Engineer: The target is a fatty acid kinase subunit A-like middle domain-containing protein from Bacillota, possibly just one domain of it. The site is a stretch of strands with acidic loops and a helix alongside, and the binder is an antibody Fv.

Target: MLEFKYDTQLLIEGEDLDEDVISRYFTENFKGDCLLAVGDEELIKIHFHTNEPWKVLEYCATLGEIYDIVVEDMDRQSRGLKG

Starting design: VH: EVQLVQSGAEVKKPGSSVKVSCKASGGTFSYYAISWVRQAPGQGLEWMGGIYILFGVTNYAQKFQGRVTITADESTSTAYMELSSLRSEDTAVYYCARKGFGSSPERSISWGQGTLVTVSS VL: NFMLTQPHSVSESPGKTVTISCTRSSGSISRFHVYWYQQRPGSAPTTVIYRDDERPSGVPDRFSGSIDSSSNSASLTISGLKTEDEADYYCQSSASSGNLKVFGGGTKLTVL

Predicted structure:
Amino acid sequence: MLEFKYDTQLLIEGEDLDEDVISRYFTENFKGDCLLAVGDEELIKIHFHTNEPWKVLEYCATLGEIYDIVVEDMDRQSRGLKG
Amino acid sequence: EVQLVQSGAEVKKPGSSVKVSCKASGGTFSYYAISWVRQAPGQGLEWMGGIYILFGVTNYAQKFQGRVTITADESTSTAYMELSSLRSEDTAVYYCARKGFGSSPERSISWGQGTLVTVSS
Amino acid sequence: NFMLTQPHSVSESPGKTVTISCTRSSGSISRFHVYWYQQRPGSAPTTVIYRDDERPSGVPDRFSGSIDSSSNSASLTISGLKTEDEADYYCQSSASSGNLKVFGGGTKLTVL
């Protein structure tokens, strides 16, 4: 059983993005692991394992336009099911 | 330090295509956003498009949409810009420029040396 | 889309200060970072201001950048002018849609 089952990935398109600010917000406000938040002031890629992907998506949407959103249930995938 | 070395000057006929390369050394190529910028003789800088290497995301200026293709090859740390259906007004110096992100951003834009493309009959 | 308007040319004496403006035609200048590039004759551009007001390593502190929201413009200020500062200067900014970039028309700085 995975501690954090949702593999959550997305792009954020904005104008004043800061990967360090975003990373700190994730660390302080979300339960999860395997955080990747990298990019420049206009485009950031997020990868994060969490049980509350909806909270991640809500926050990221306040930063800019979010797209290429993928949320996959890794526990289902480990059972050979569609995530 | 990051260096961008571009391919050599080219002379092309109208209607043909050109593919300019931009080889990066130093730093981590996957964490680059590469832009292509051209400058016609006696003119200013004009942005053509760019690519985020790690993400595989490309963006093109509307003026060049349909004629420009920007790609990258991570195994050779090389970005490419191909401009098709060349016209005489495409005669210019073509620059690549890069911005790094992630663990080692240099907090600057590095520029290649430029590639002169001359389009003439 | 939008335009960035720069004066075509500026001139000033060695040791003095010059300011080059970059006015955005639509959308707020303060929403998107502004970059400044120096291009000496026959050379590739180099970056003198990163993200509005940061100087890359190796750029003298007599170069500074600023944003003025009230006039919807960015400025490059060069103090203690030297003859080696004689170059073309370009501002660059972005639109949110598609990460599109726009350069200003460029300013020829002459140091007399």

Analyst: The structures and binding outcomes here are all computational estimates, with nothing measured. Numbering runs sequentially along each chain and follows no antibody scheme.

Engineer: What happens with light Y35->A?

Analyst: This CDR-L1 tyrosine hydrogen-bonds to target E41. The variant ranks worse than the start. It has no reliable modelled pose, but alanine cannot make that bond, which may be the cost.

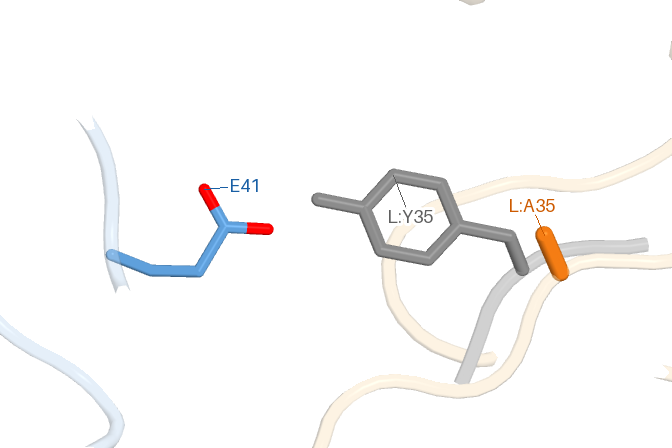
Light Y35->A beside target E41, with the old side chain gray, the new one orange and the target blue. Here and below, any dashes link polar atoms that lie close in one sampled model; the text goes by what most predictions agree on, which may be fewer bonds.

Engineer: And heavy Y52->M, in CDR-H2?

Analyst: The tyrosine hydrogen-bonds to target D40 and rests against D40 and L43. Predicted binding is greatly reduced from the start. Methionine's placement is uncertain, though it presumably replaces neither the hydroxyl nor the flat ring.

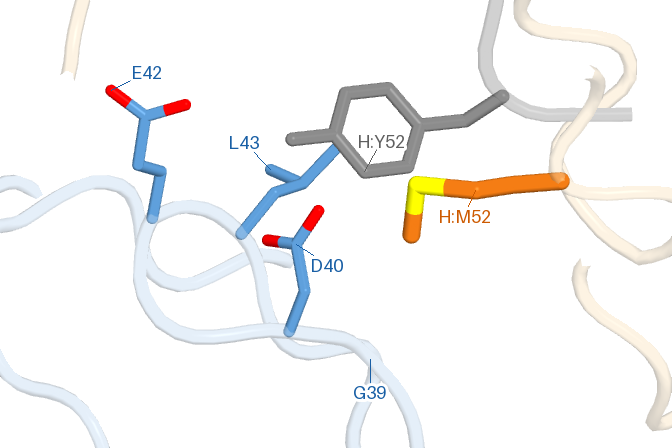
Heavy Y52->M with target G39, D40, E42 and L43.

Engineer: How about heavy F101->K?

Analyst: This CDR-H3 phenylalanine lies against target V38 and G39. Predicted affinity is lower than the start's. No dependable structure emerges, but that uncharged piece of strand plausibly suits a ring better than a charge.

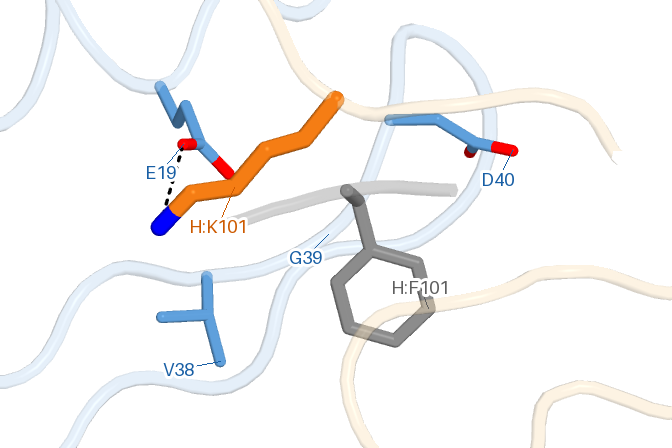
Heavy F101->K with target E19, V38, G39 and D40.

Engineer: What does heavy V57->T do?

Analyst: The valine, in CDR-H2, touches target L43. The change is predicted to weaken binding, so the start remains the running best. The new geometry is unclear; since threonine is about valine's size, the likely problem is a hydroxyl facing a hydrophobic neighbour.

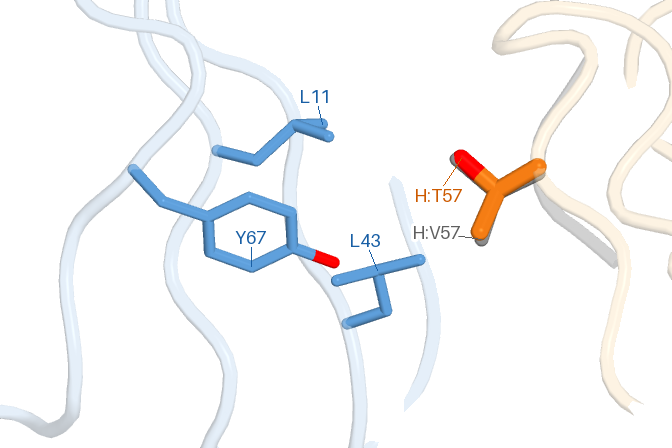
Heavy V57->T with target L11, L43 and Y67.

Engineer: What about light N99->R, in CDR-L3?

Analyst: The asparagine only grazes target E13 and E42. This variant ranks far better and becomes the running best. Arginine forms a salt bridge with target E13 and lies along E42 and L43, so both its charge and its reach probably help.

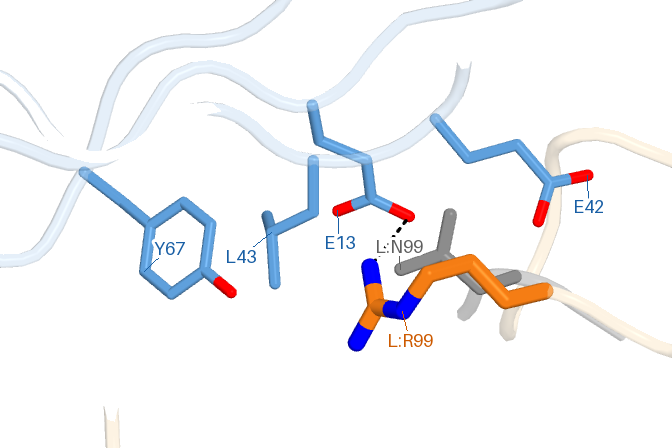
Light N99->R with target E13, E42, L43 and Y67.

Engineer: On that background, how does light R31->L fare?

Analyst: This CDR-L1 arginine makes a salt bridge with target E15. Leucine is inferior by the score and is not kept. It hardly reaches the glutamate, which suggests that the lost charge pair matters.

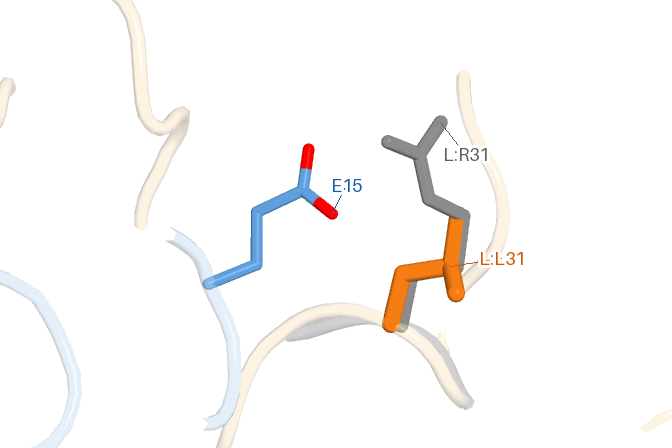
Light R31->L beside target E15.

Engineer: And heavy G102->Y?

Analyst: The glycine, in CDR-H3, hydrogen-bonds through its backbone to target E19. Predicted affinity is much lower than the running best's. Tyrosine hydrogen-bonds to target D18, contacts D18 and E19, and makes a backbone bond with G39. Heavy S103 gains a bond to target E19, and light R99 shifts its packing from target L43 to E13. However, heavy R107 loses its salt bridges to target E19 and D20. Fitting the ring apparently costs more than the new contacts return.

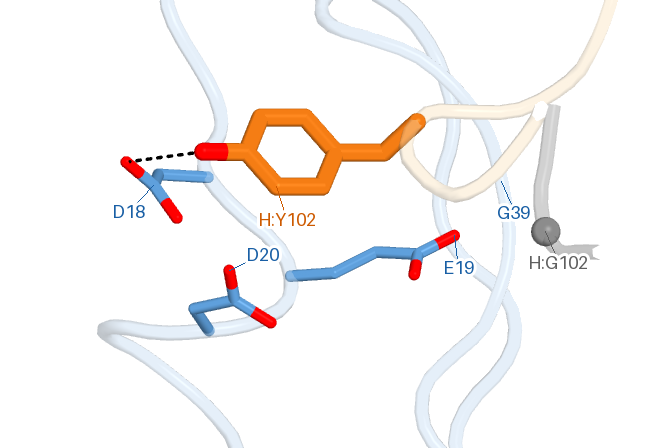
Heavy G102->Y with target D18, E19, D20 and G39, the old binder overlaid on the new pose.

Engineer: What comes of light H33->Y, in CDR-L1?

Analyst: Histidine hydrogen-bonds to target D16 and sits against E41. The variant ranks below the running best. Tyrosine keeps both contacts and adds packing against target D16, but heavy R107 loses its bridge to target D20, and light R99 leaves target L43. The larger ring may nudge the wider interface out of place.

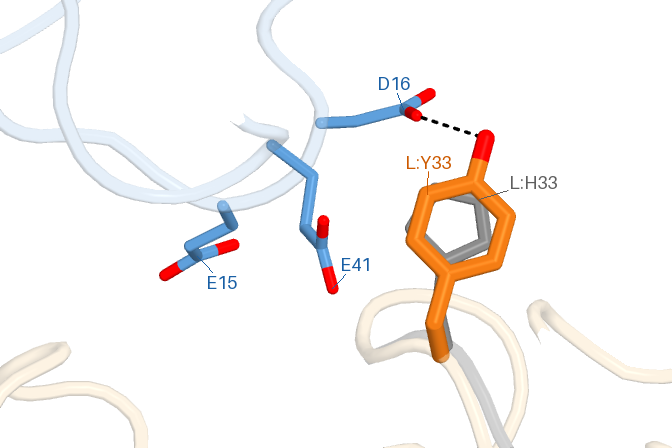
Light H33->Y with target E15, D16 and E41.

Engineer: And next door, light F32->R?

Analyst: The phenylalanine leans on target E15. Predicted binding is improved, and the change joins light N99->R in the running best. Arginine preserves that contact and adds a salt bridge to target E42, while light R31 settles against target E15. A long cationic side chain seems to suit these acidic loops better than a neutral ring.

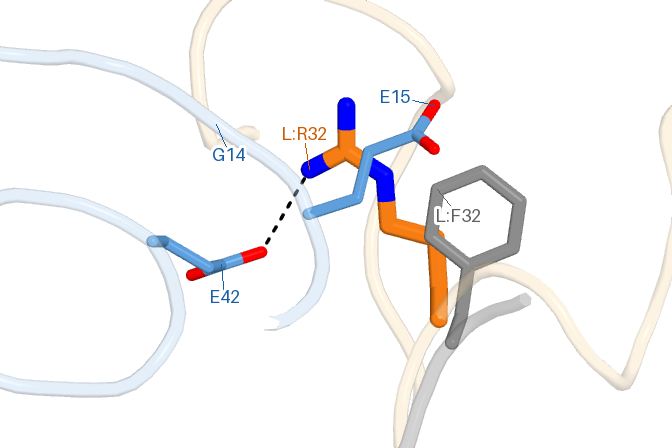
Light F32->R with target G14, E15 and E42.

Engineer: How does light S94->Y compare?

Analyst: This CDR-L3 serine hydrogen-bonds to target E42. The variant is far inferior to the running best by the score. Tyrosine touches that glutamate without the hydrogen bond, and light K101 loses its salt bridge to it. The bulk probably disrupts a close polar arrangement.

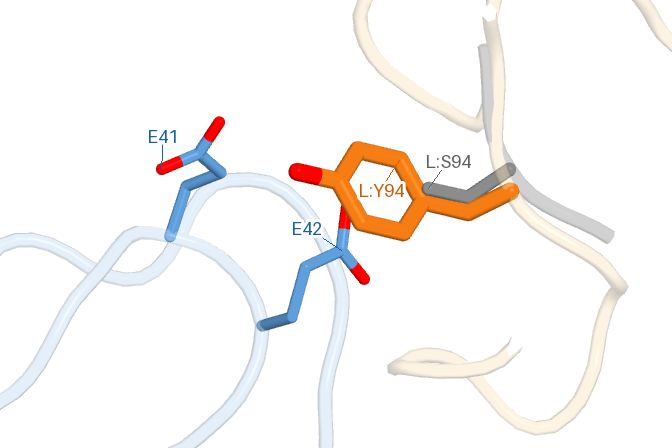
Light S94->Y with target E41 and E42.

Engineer: What about heavy F101->L?

Analyst: In the running best, the ring still covers target V38 and G39. With leucine, predicted binding is reduced. It contacts target G39 and D40, and heavy Y31 picks up target V38. Salt bridges disappear between heavy R107 and target E19, and between light R51 and target D16. With lysine also falling short, the ring's shape may matter beyond simple hydrophobicity.

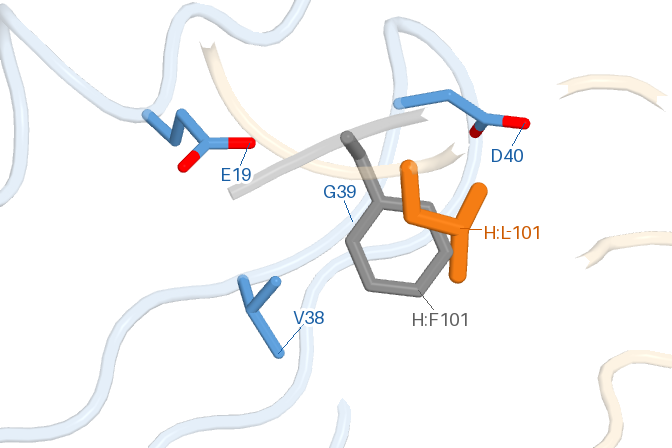
Heavy F101->L with target E19, V38, G39 and D40.

Engineer: And heavy K99->V, also in CDR-H3?

Analyst: The lysine lies against target D40 and forms salt bridges with both D40 and E41. The change is predicted to weaken binding sharply relative to the running best. There is no trustworthy pose to inspect, but valine lacks the length and charge those bridges need.

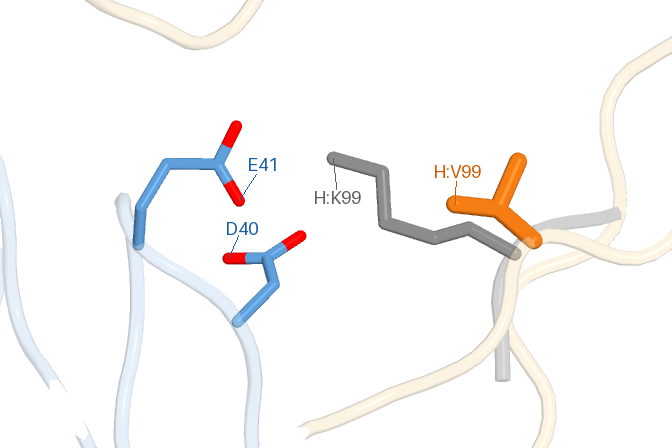
Heavy K99->V with target D40 and E41.

Engineer: What does heavy K99->Y give?

Analyst: It replaces the same partner of target D40 and E41, and it too ranks far worse. Its contacts cannot be assigned with confidence. Since neither a small nor a large neutral residue substitutes, positive charge is the likely requirement.

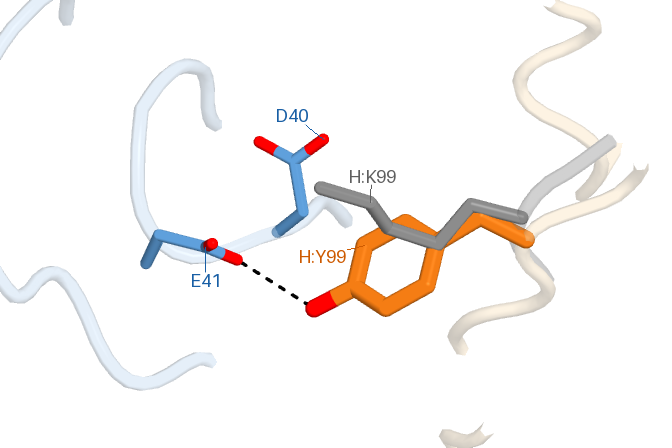
Heavy K99->Y with target D40 and E41.

Engineer: How about light R51->N, in CDR-L2?

Analyst: This arginine pairs with target E41 in the starting model and with D16 in the running best. Predicted affinity is much lower with asparagine, so arginine stays. The shorter residue makes no consistent target contact, and light H33 loses its hydrogen bond to target D16. That acidic area is plausibly left short of partners.

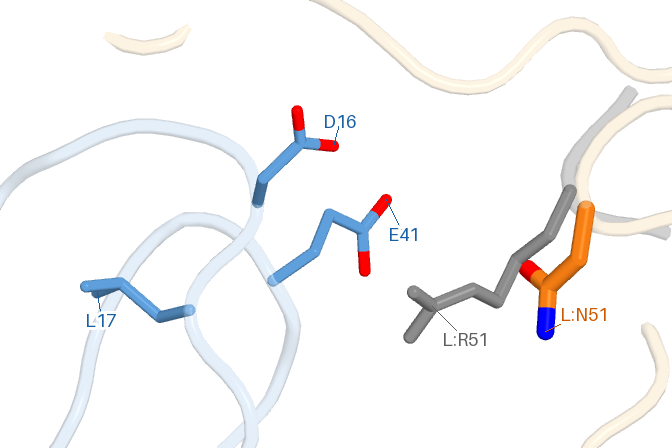
Light R51->N with target D16, L17 and E41.

Engineer: And light H33->K?

Analyst: The histidine still hydrogen-bonds to target D16 and touches E41. Lysine is superior by the score and enters the running best. It keeps the contact with target E41 and forms a salt bridge with D16, while light R51 gives up its own bridge there. A flexible cation may serve that aspartate better than a histidine or tyrosine ring, though the exchange of bridges does not fully explain the gain.

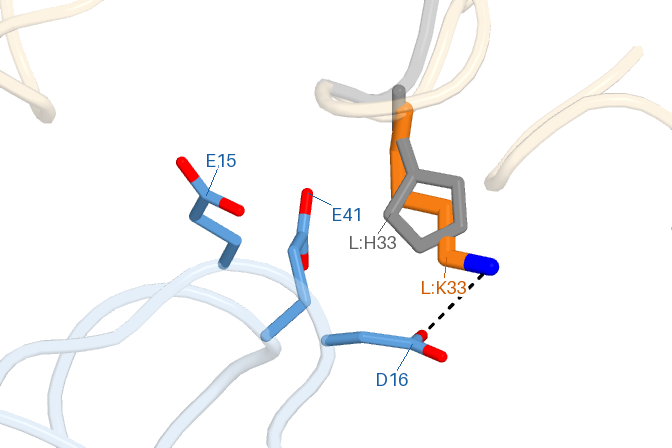
Light H33->K with target E15, D16 and E41.

Engineer: Which design is best overall?

Analyst: The one carrying light N99->R + F32->R + H33->K. It ranks far better than the start, and its interface is predicted with confidence.

Its sequence: VH: EVQLVQSGAEVKKPGSSVKVSCKASGGTFSYYAISWVRQAPGQGLEWMGGIYILFGVTNYAQKFQGRVTITADESTSTAYMELSSLRSEDTAVYYCARKGFGSSPERSISWGQGTLVTVSS VL: NFMLTQPHSVSESPGKTVTISCTRSSGSISRRKVYWYQQRPGSAPTTVIYRDDERPSGVPDRFSGSIDSSSNSASLTISGLKTEDEADYYCQSSASSGRLKVFGGGTKLTVL

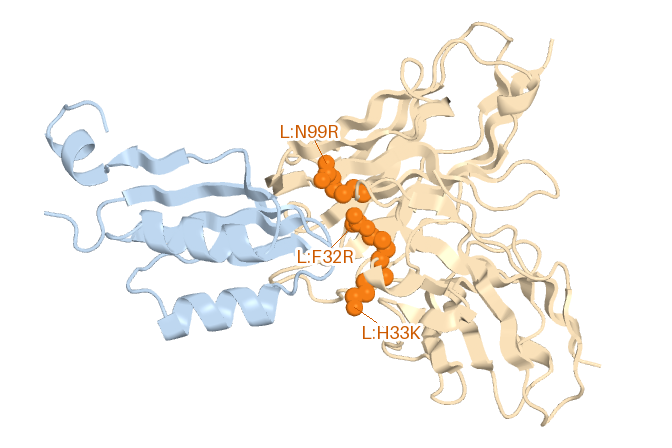
The whole final complex, with the target pale blue, the binder pale orange and side chains that differ from the start as orange spheres.

Engineer: So what does this target want from a binder?

Analyst: The predictions favor long, positive side chains facing its acids. In the light chain, R31 and R32 meet target E15, R32 and K101 meet target E42, K33 meets target D16, and R99 meets target E13. Heavy K99 pairs with target D40 and E41, and heavy R107 with target E19 and D20. Light R51 looks worth keeping, although its bridge is absent from the final model.

On the strands, they favor aromatic and hydrophobic residues: heavy Y52 at target D40 and L43, heavy V57 at target L43, and heavy F101 at target V38 and G39. Heavy F55, which no variant probes, spans target L11, V38 and L43 to K45. Light Y35 and S94 supply hydrogen bonds to target E41 and E42, respectively.

They disfavor neutralizing the paired cations, putting polar groups on the hydrophobic patch, removing the rings at heavy 52, heavy 101 or light 35, and introducing a bulky tyrosine at heavy 102, light 33 or light 94, where it comes with lost salt bridges elsewhere.